User: The target is bacterial NADH-quinone oxidoreductase subunit C, part of respiratory complex I. Its sequence is MEIKELLQQKLKEQFPETDFEFSEFREELTIKFPKEKVVEISSFLKSDTELEFIQCSDVTAIDWAKRKNRFTIVYNIYSFKNDFRLRLKADVDESDCSIDSVSLVWKAANWQERETYDMYGINFNGHPDLRRMYMPEDFEHYPLRKDFPLLGIPGSLPLPKK
The starting binder, a 94-residue minibinder, is DDEEFIEEIKHELDRMKVMLMVFRYFIAKVKDPDGREKAERLAEKLANMFERMKKMLKAFEKADDDDEVAEEHFERYRELKEEFAEARREFRAQ

Predicted structure:
């Protein structure tokens, strides 16, 4: 309870002009903000001496298919100091399908952003080595996109089907 | 709210399903026999966790207004999700 209030207070003080959306489900706190703020907010959450979110355990995305902001990038971060998990969300529009990399904030985000890029085709600006992770570099599709042809084509990955 | 979060969990399960297909594709390309065997064992472990997580989500949805039963299934789902993430990290190292 106190950490949740402290977190909201610090974010509003540090980023007074940022529109945060706070939500909670069964003790899972989520903070949503404009994608342009991801590096600033991530850096603050990591370095603030009372927060210390020093671990990024996952970077993923949700494909909402036909929404204007088609993708939501989801970050799962952790503070050992506070024993507290936090989810971060930022929407990404398909027409500008990119977000700044947080790989310089959390080194673990490096491979997780590559995986997200490989699966969804979301670019991570400033990533030191953004390339496909599982699929061949010349693979023309993103397997986790809703429009990937899995419908009616079992084993539709284009290279040797096993 | 429960509806929105359940939808996000369903997206996560769909992601895991596709990731398992991607992992099986990737395993076929591993040339080192020991590395391939380790990757296959991890993929089987991941597939079992995925099936268990699906069962936990169904049980959670069935619990309806019984908050105590719903909480038990959700906590087990969360534990399996963390185990899945850990096994995925090991798979990447292969």
């Amino acid at each position: 309870m106190e950490i949740k209030e402290l977190l909201q207070q610090k974010l509003k003080e540090q980023f007074p002009e940022t529109d945060f959306e706070f939500s909670e489900f069964r003790e899972e706190l989520t903070i949503k903000f404009p994608k342009e703020k991801v590096v600033e907010i991530s850096s603050f959450l990591k370095s603030d001496t009372e927060l210390e979110f020093i671990q990024c355990s996952d970077v993923t995305a949700i494909d909402w298919a036909k929404r204007k902001n088609r993708f939501t990038i989801v970050y799962n971060i952790y503070s050992f100091k506070n024993d507290f998990r936090l989810r971060l969300k930022a929407d990404v529009d398909e027409s500008d399908c990119s977000i700044d990399s947080v790989s310089l904030v959390w080194k673990a985000a490096n491979w997780q952003e590559r995986e997200t890029y490989d699966m969804y085709g979301i670019n991570f600006n400033g990533h030191p080595d953004l390339r496909r992770m599982y699929m061949p570099e010349d693979f023309e599709h993103y397997p986790l996109r809703k429009d990937f042809p899995l419908l009616g084509i079992p084993g539709s990955l284009p290279l040797p089907k096993k | 709210d429960d509806e929105e979060f359940i939808e996000e969990i369903k997206h996560e399960l769909d992601r895991m399903k596709v990731m398992l297909m991607v992992f099986r594709y990737f395993i076929a390309k591993v040339k080192d026999p020991d590395g391939r065997e380790k990757a296959e064992r991890l993929a089987e472990k991941l597939a079992n966790m995925f099936e268990r997580m699906k069962k936990m989500l169904k049980a959670f949805e069935k619990a309806d207004d019984d908050d105590e039963v719903a909480e038990e299934h959700f906590e087990r789902y969360r534990e399996l999700k963390e185990e899945f993430a850990e096994a995925r990290r090991e798979f990447r190292a292969q």
What is the site like?

Model: It spans strands, loops and helical residues of the target, mixing nonpolar patches with charged side chains. The binder has three helices and meets it mainly through the first and third. All structures and outcomes here are computed predictions, with no assay behind them.

User: What does Met19→Gln do in the binder's first helix?

Model: It is predicted to diminish binding sharply. Met19 rests against the target's Glu115, Met119, Tyr134 and Leu144, whereas glutamine only grazes Glu115 and Tyr134. A polar amide probably suits this largely nonpolar patch poorly. The starting design remains the current lead.

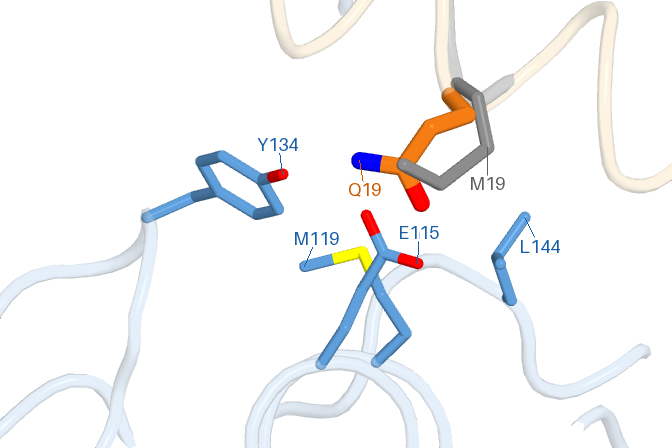
Met19→Gln near target Glu115, Met119, Tyr134 and Leu144, with the old side chain gray, the new one orange and target residues blue. Here and below, any dashes link polar atoms that lie close in one sampled model; a bond that most other predictions lack is treated as absent in the text.

User: And Ala70→Leu, in the third helix?

Model: The mutation is predicted to be harmless, with no gain, so it is not kept. Leucine reaches target Arg26, which alanine hardly meets, but binder Phe60 loses its contact with that arginine. The changes may offset each other.

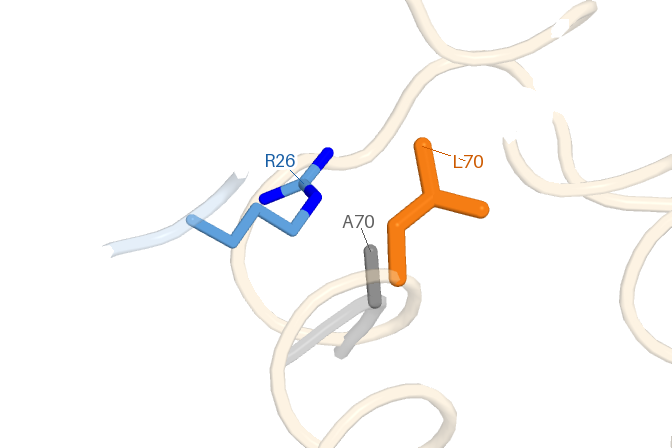
Ala70→Leu beside target Arg26.

User: What about Phe60→Val, in the second helix?

Model: Predicted binding is about the same, and the current lead stays. The phenylalanine lies against target Phe25 and Arg26, while the shorter valine makes no lasting contact. That aromatic contact appears dispensable.

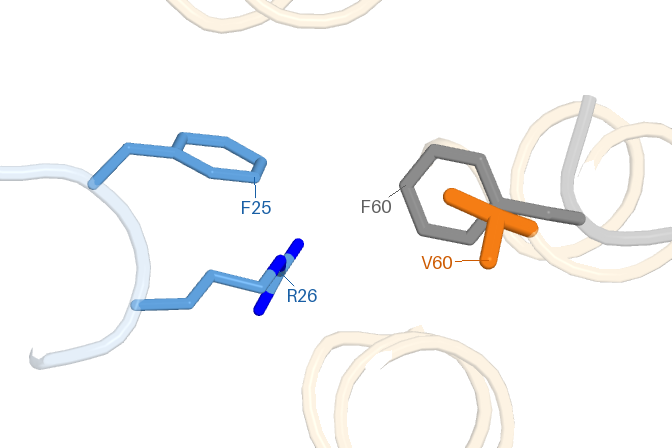
Phe60→Val with target Phe25 and Arg26.

User: How do Glu8→Lys, Phe74→Leu and Arg78→Asn fare together?

Model: This variant is predicted to bind worse. In the first helix, Glu8 forms salt bridges with target Arg87 and Lys89; lysine instead brings positive charge near Arg87. In the third, Phe74 gives up target Phe25 and Arg26, and Arg78 loses its salt bridge to target Glu28 and hydrogen bond to the Arg26 backbone. Any of these could contribute.

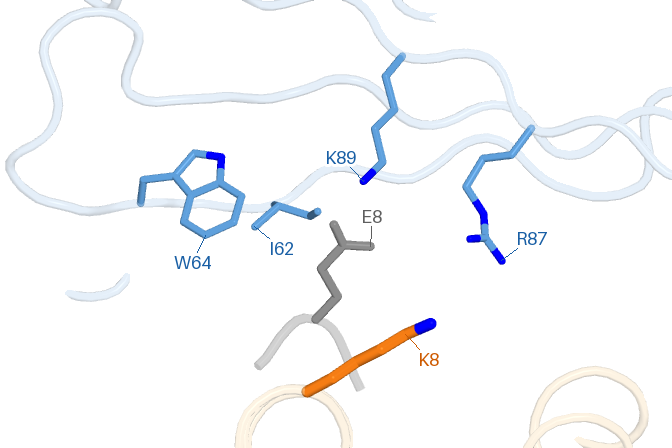
Glu8→Lys near target Ile62, Trp64, Arg87 and Lys89.

User: What happens with Val22→Asp, in the first helix?

Model: The calculation strongly disfavors it. Val22 nestles among target Met119, Tyr134, Met135 and Pro143, and with aspartate no reliable binding arrangement emerges. The likely cause is the cost of stripping water from a charge in nonpolar surroundings.

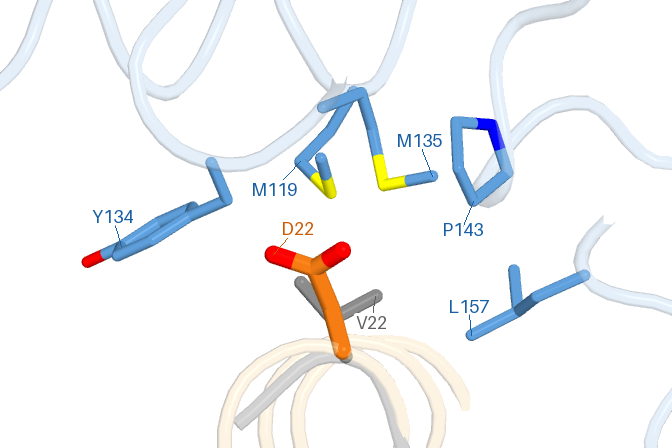
Val22→Asp, overlaid on the earlier design's pose, with target Met119, Tyr134, Met135, Pro143 and Leu157.

User: And Met21→Ile with Phe23→Trp, on either side of that valine?

Model: The pair is predicted to boost binding and becomes the current lead. The partners are unchanged: position 21 touches target Leu150, and position 23 touches target Tyr134. Stiffer isoleucine or the broader tryptophan ring may fit better, but the contacts don't show which matters.

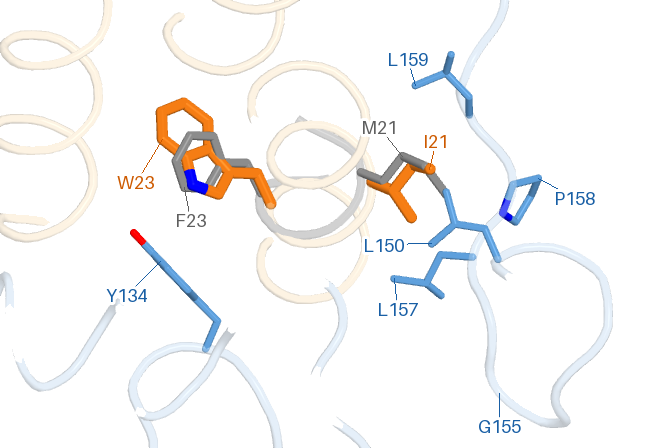
Met21→Ile and Phe23→Trp near target Tyr134, Leu150 and Leu157.

User: What about His11→Gln, Ile21→Glu and Trp23→Val, all in the first helix?

Model: Together they are predicted to be neutral and are not adopted. Gln11 keeps target Ile62, drops Trp64 and hydrogen-bonds to Tyr120. Glu21 trades target Leu150 for Leu157, and Val23 leaves Tyr134. The binder also shifts, with its Glu7 gaining target Trp64 and a salt bridge to Lys146, which may compensate for the losses.

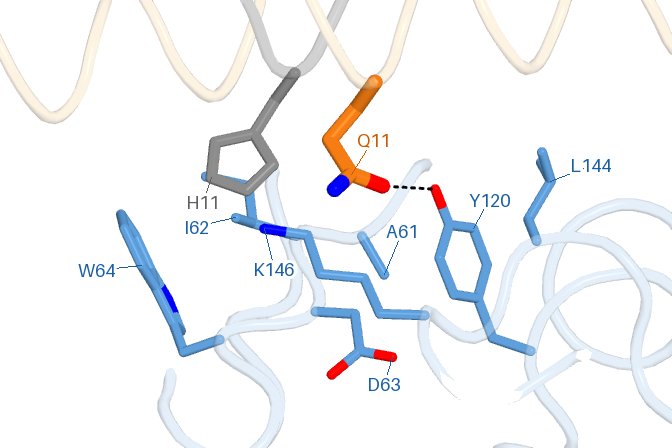
His11→Gln near target Ile62, Trp64, Tyr120 and Lys146.

User: What do Asp1→Ser, Arg92→Ala and Ala93→Gln do at the binder's ends?

Model: The calculation favors this variant, making it the current lead. Position 1 skims target Phe25 either way, and position 93 has no stable partner. Ala92 retains the arginine's contact with target Trp111 but loses Met133, while binder Arg89 loses a hydrogen bond to the target's Ser57 backbone. These contacts don't explain the gain, and no single mutation can claim it.

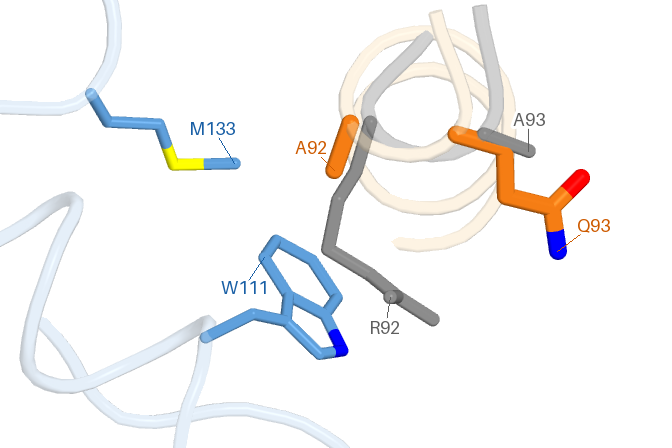
Arg92→Ala and Ala93→Gln with target Trp111 and Met133.

User: And Glu40→Ala, in the second helix?

Model: It is predicted to be harmless but no help, so Glu40 stays. Neither side chain makes lasting contact with the target, which fits the lack of change.

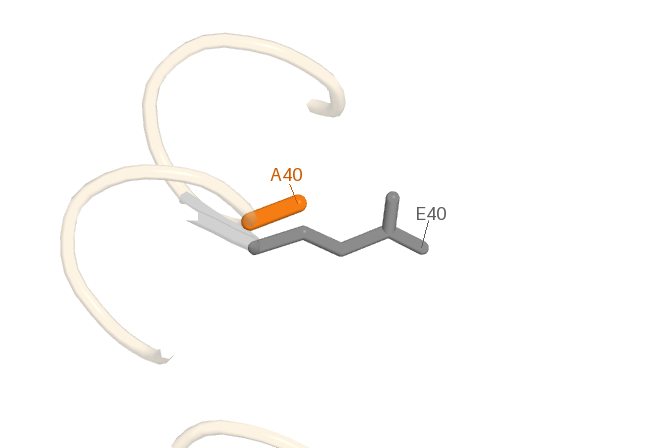
Glu40→Ala, with no target residue near enough to show.

User: Does Asp14→Glu, in the first helix, change anything?

Model: Predicted binding hardly moves, and the current lead stands. Aspartate brushes target Leu144 and Lys146; the longer glutamate brushes Leu144 and Leu150. The charge is preserved, and neither engages firmly.

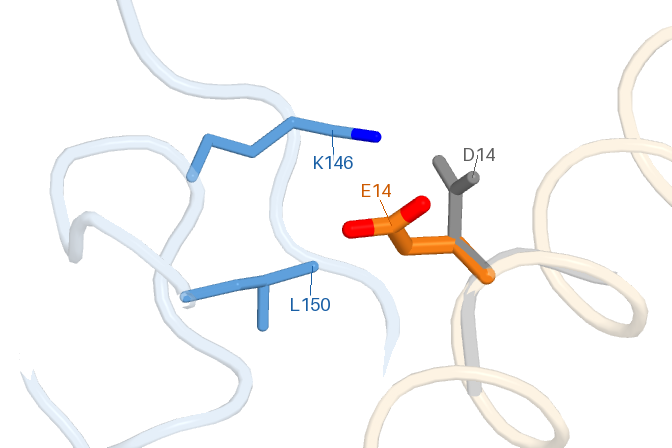
Asp14→Glu near target Lys146 and Leu150.

User: How about Phe91→Tyr, late in the third helix?

Model: This mutation is predicted to be harmful. Both rings lie against target Tyr134, so the contacts offer no clear reason. The only addition is a hydroxyl, which suggests that the position tolerates polarity or extra length poorly.

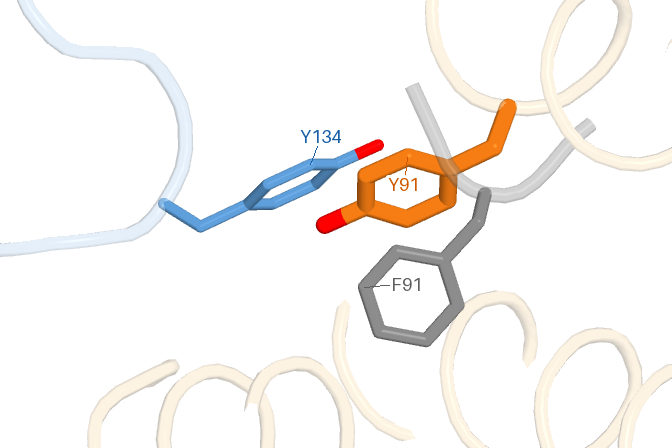
Phe91→Tyr beside target Tyr134.

User: And Phe5→Glu and Val18→Ala in the first helix, with Phe91→His?

Model: The combination is disfavored by the calculation. Glu5 maintains contact with target Phe25 and adds a salt bridge to Arg87. However, Ala18 keeps only target Leu144, losing the valine's Pro143 and Leu150, and His91 leaves Tyr134. Lost nonpolar contact may outweigh the new charge pairing.

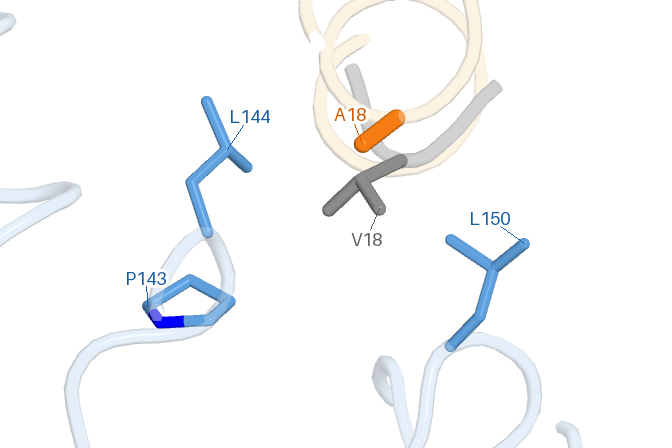
Val18→Ala with target Pro143, Leu144 and Leu150.

User: What about Glu8→Lys paired with Arg78→Val?

Model: They are predicted to diminish binding. Lys8 replaces a salt bridge to target Arg87 with like charge near Arg87 and Lys89. Val78 only grazes target Glu28, the arginine's salt-bridge partner. Broken charge pairing is a plausible cause even with binder Phe74 intact, though the two positions' effects cannot be separated.

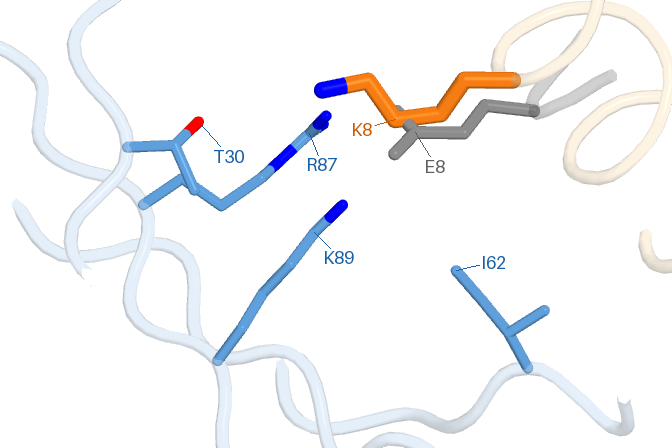
Glu8→Lys near target Thr30, Ile62, Arg87 and Lys89.

User: How do Arg15→Phe in the first helix and Ala70→Gly and Glu71→Lys in the third compare?

Model: The set is predicted to bind about as well as the current lead, which stays. Phe15 preserves contact with target Thr60 and Leu144 without the arginine's hydrogen bond to Thr60. Gly70, like alanine, scarcely reaches target Arg26, and Lys71 forfeits the salt bridge to it. Those polar links seem expendable in this combination.

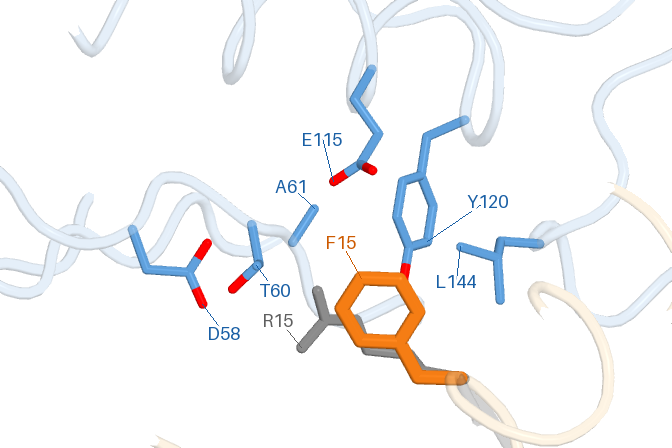
Arg15→Phe near target Asp58, Thr60, Glu115 and Leu144.

User: And Ala85→Asn, in the third helix?

Model: It is predicted to be helpful and is carried into the current lead. Both residues lightly touch target Ser57 and Asp58, and alanine also brushes Trp111. An amide may suit those polar neighbors, but the effect could be indirect: binder Phe5 gains target Glu28 and Arg87, and binder Glu7 gains Trp64.

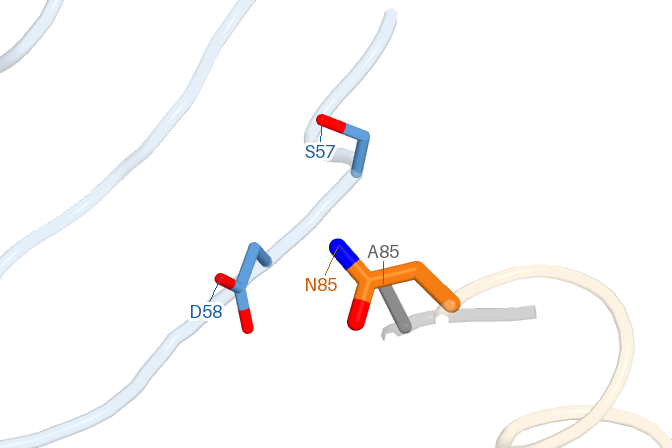
Ala85→Asn beside target Ser57 and Asp58.

User: What do Phe91→Glu and Gln93→Asn do?

Model: The variant is predicted to bind worse. Glu91 loses the ring's contact with target Tyr134, and Asn93 loses a faint touch on Trp111. Binder Arg88 also exchanges its salt bridge to target Asp58 for a hydrogen bond to Tyr134. The result fits a preference for phenylalanine at 91 without isolating it.

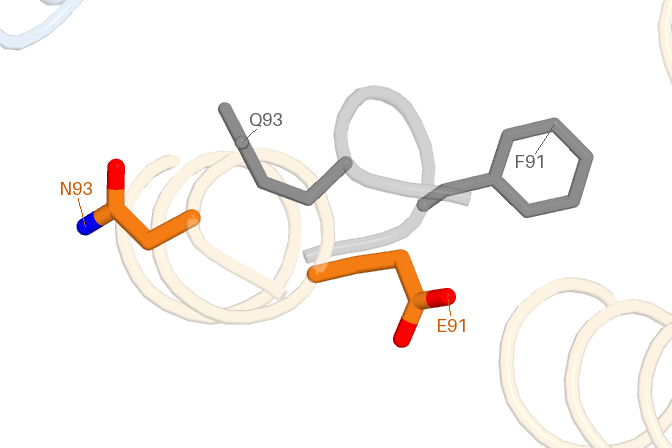
Phe91→Glu and Gln93→Asn, with the old binder overlaid on the new pose and no target residue near enough to show.

User: What about Val22→Ile with Arg89→Phe?

Model: The calculation disfavors the pair. Ile22 keeps target Met119, Tyr134 and Pro143 and adds Met135 and Ile153, but binder Met19 loses target Glu115. In the third helix, Phe89 meets target Trp111 as arginine does. Crowding at 22 or lost charge at 89 could be responsible; more contact need not mean a better fit.

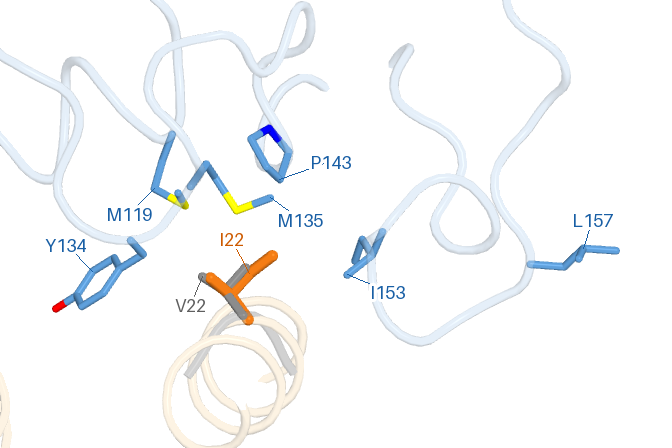
Val22→Ile among target Met119, Tyr134, Met135, Pro143 and Ile153.

User: And Tyr25→Gln, in the first helix, with Phe60→Tyr?

Model: This is predicted to be harmless overall, leaving the current lead in place. Gln25 gives up target Met135 and Pro136 and only skims Leu157. Tyr60 keeps target Phe25 and Arg26 and adds a hydrogen bond to Arg26. The loss and gain may balance.

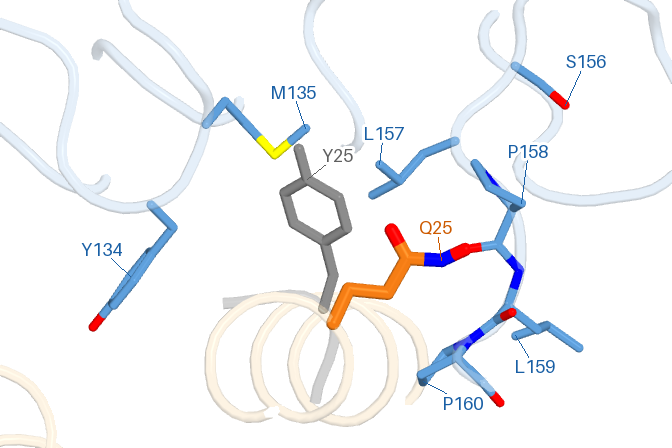
Tyr25→Gln near target Tyr134, Met135 and Leu157.

User: Which design comes out best overall?

Model: The one combining Asp1→Ser, Met21→Ile, Phe23→Trp, Ala85→Asn, Arg92→Ala and Ala93→Gln. It is predicted to bind far better than the start, with a confidently modelled interface. Its sequence is SDEEFIEEIKHELDRMKVMLIVWRYFIAKVKDPDGREKAERLAEKLANMFERMKKMLKAFEKADDDDEVAEEHFERYRELKEEFNEARREFAQQ

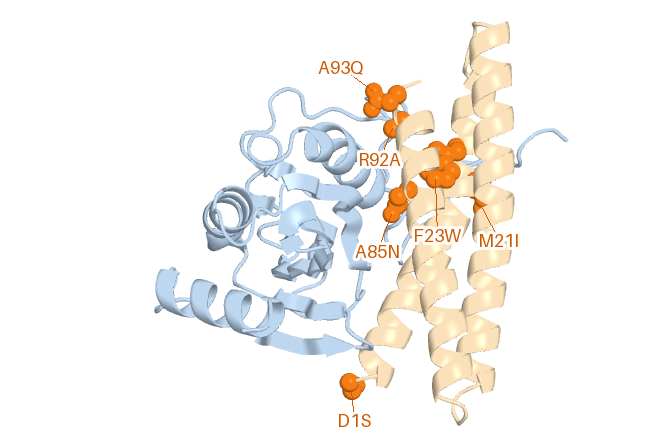
The final complex, with the target pale blue, the binder pale orange and side chains that differ from the start as orange spheres.

User: So what does this target want from a binder?

Model: The predictions most clearly favor nonpolar side chains against the target's Met119, Tyr134, Pro143 and Leu144. Binder Met19 and Val22 anchor this patch, and glutamine at 19 or aspartate at 22 is strongly disfavored. Binder Val18 and Phe91 flank it, and the calculation prefers phenylalanine at 91 even to tyrosine.

On the target's strands, the predictions favor complementary charges: binder Glu8 facing Arg87 and Lys89, and binder Arg78 facing Glu28, although these are only changed together. Binder Arg88 pairs with target Asp58 and Glu115 in the model, but is never mutated.

The favored refinements are Asn85, Ile21 with Trp23, and Ser1 with Ala92 and Gln93. Binder positions 14, 40, 60 and 70 tolerate the substitutions tried. By these predictions, a design should avoid adding polarity to the nonpolar core, putting lysine opposite the target's basic pair, or assuming that a bigger side chain will bind better.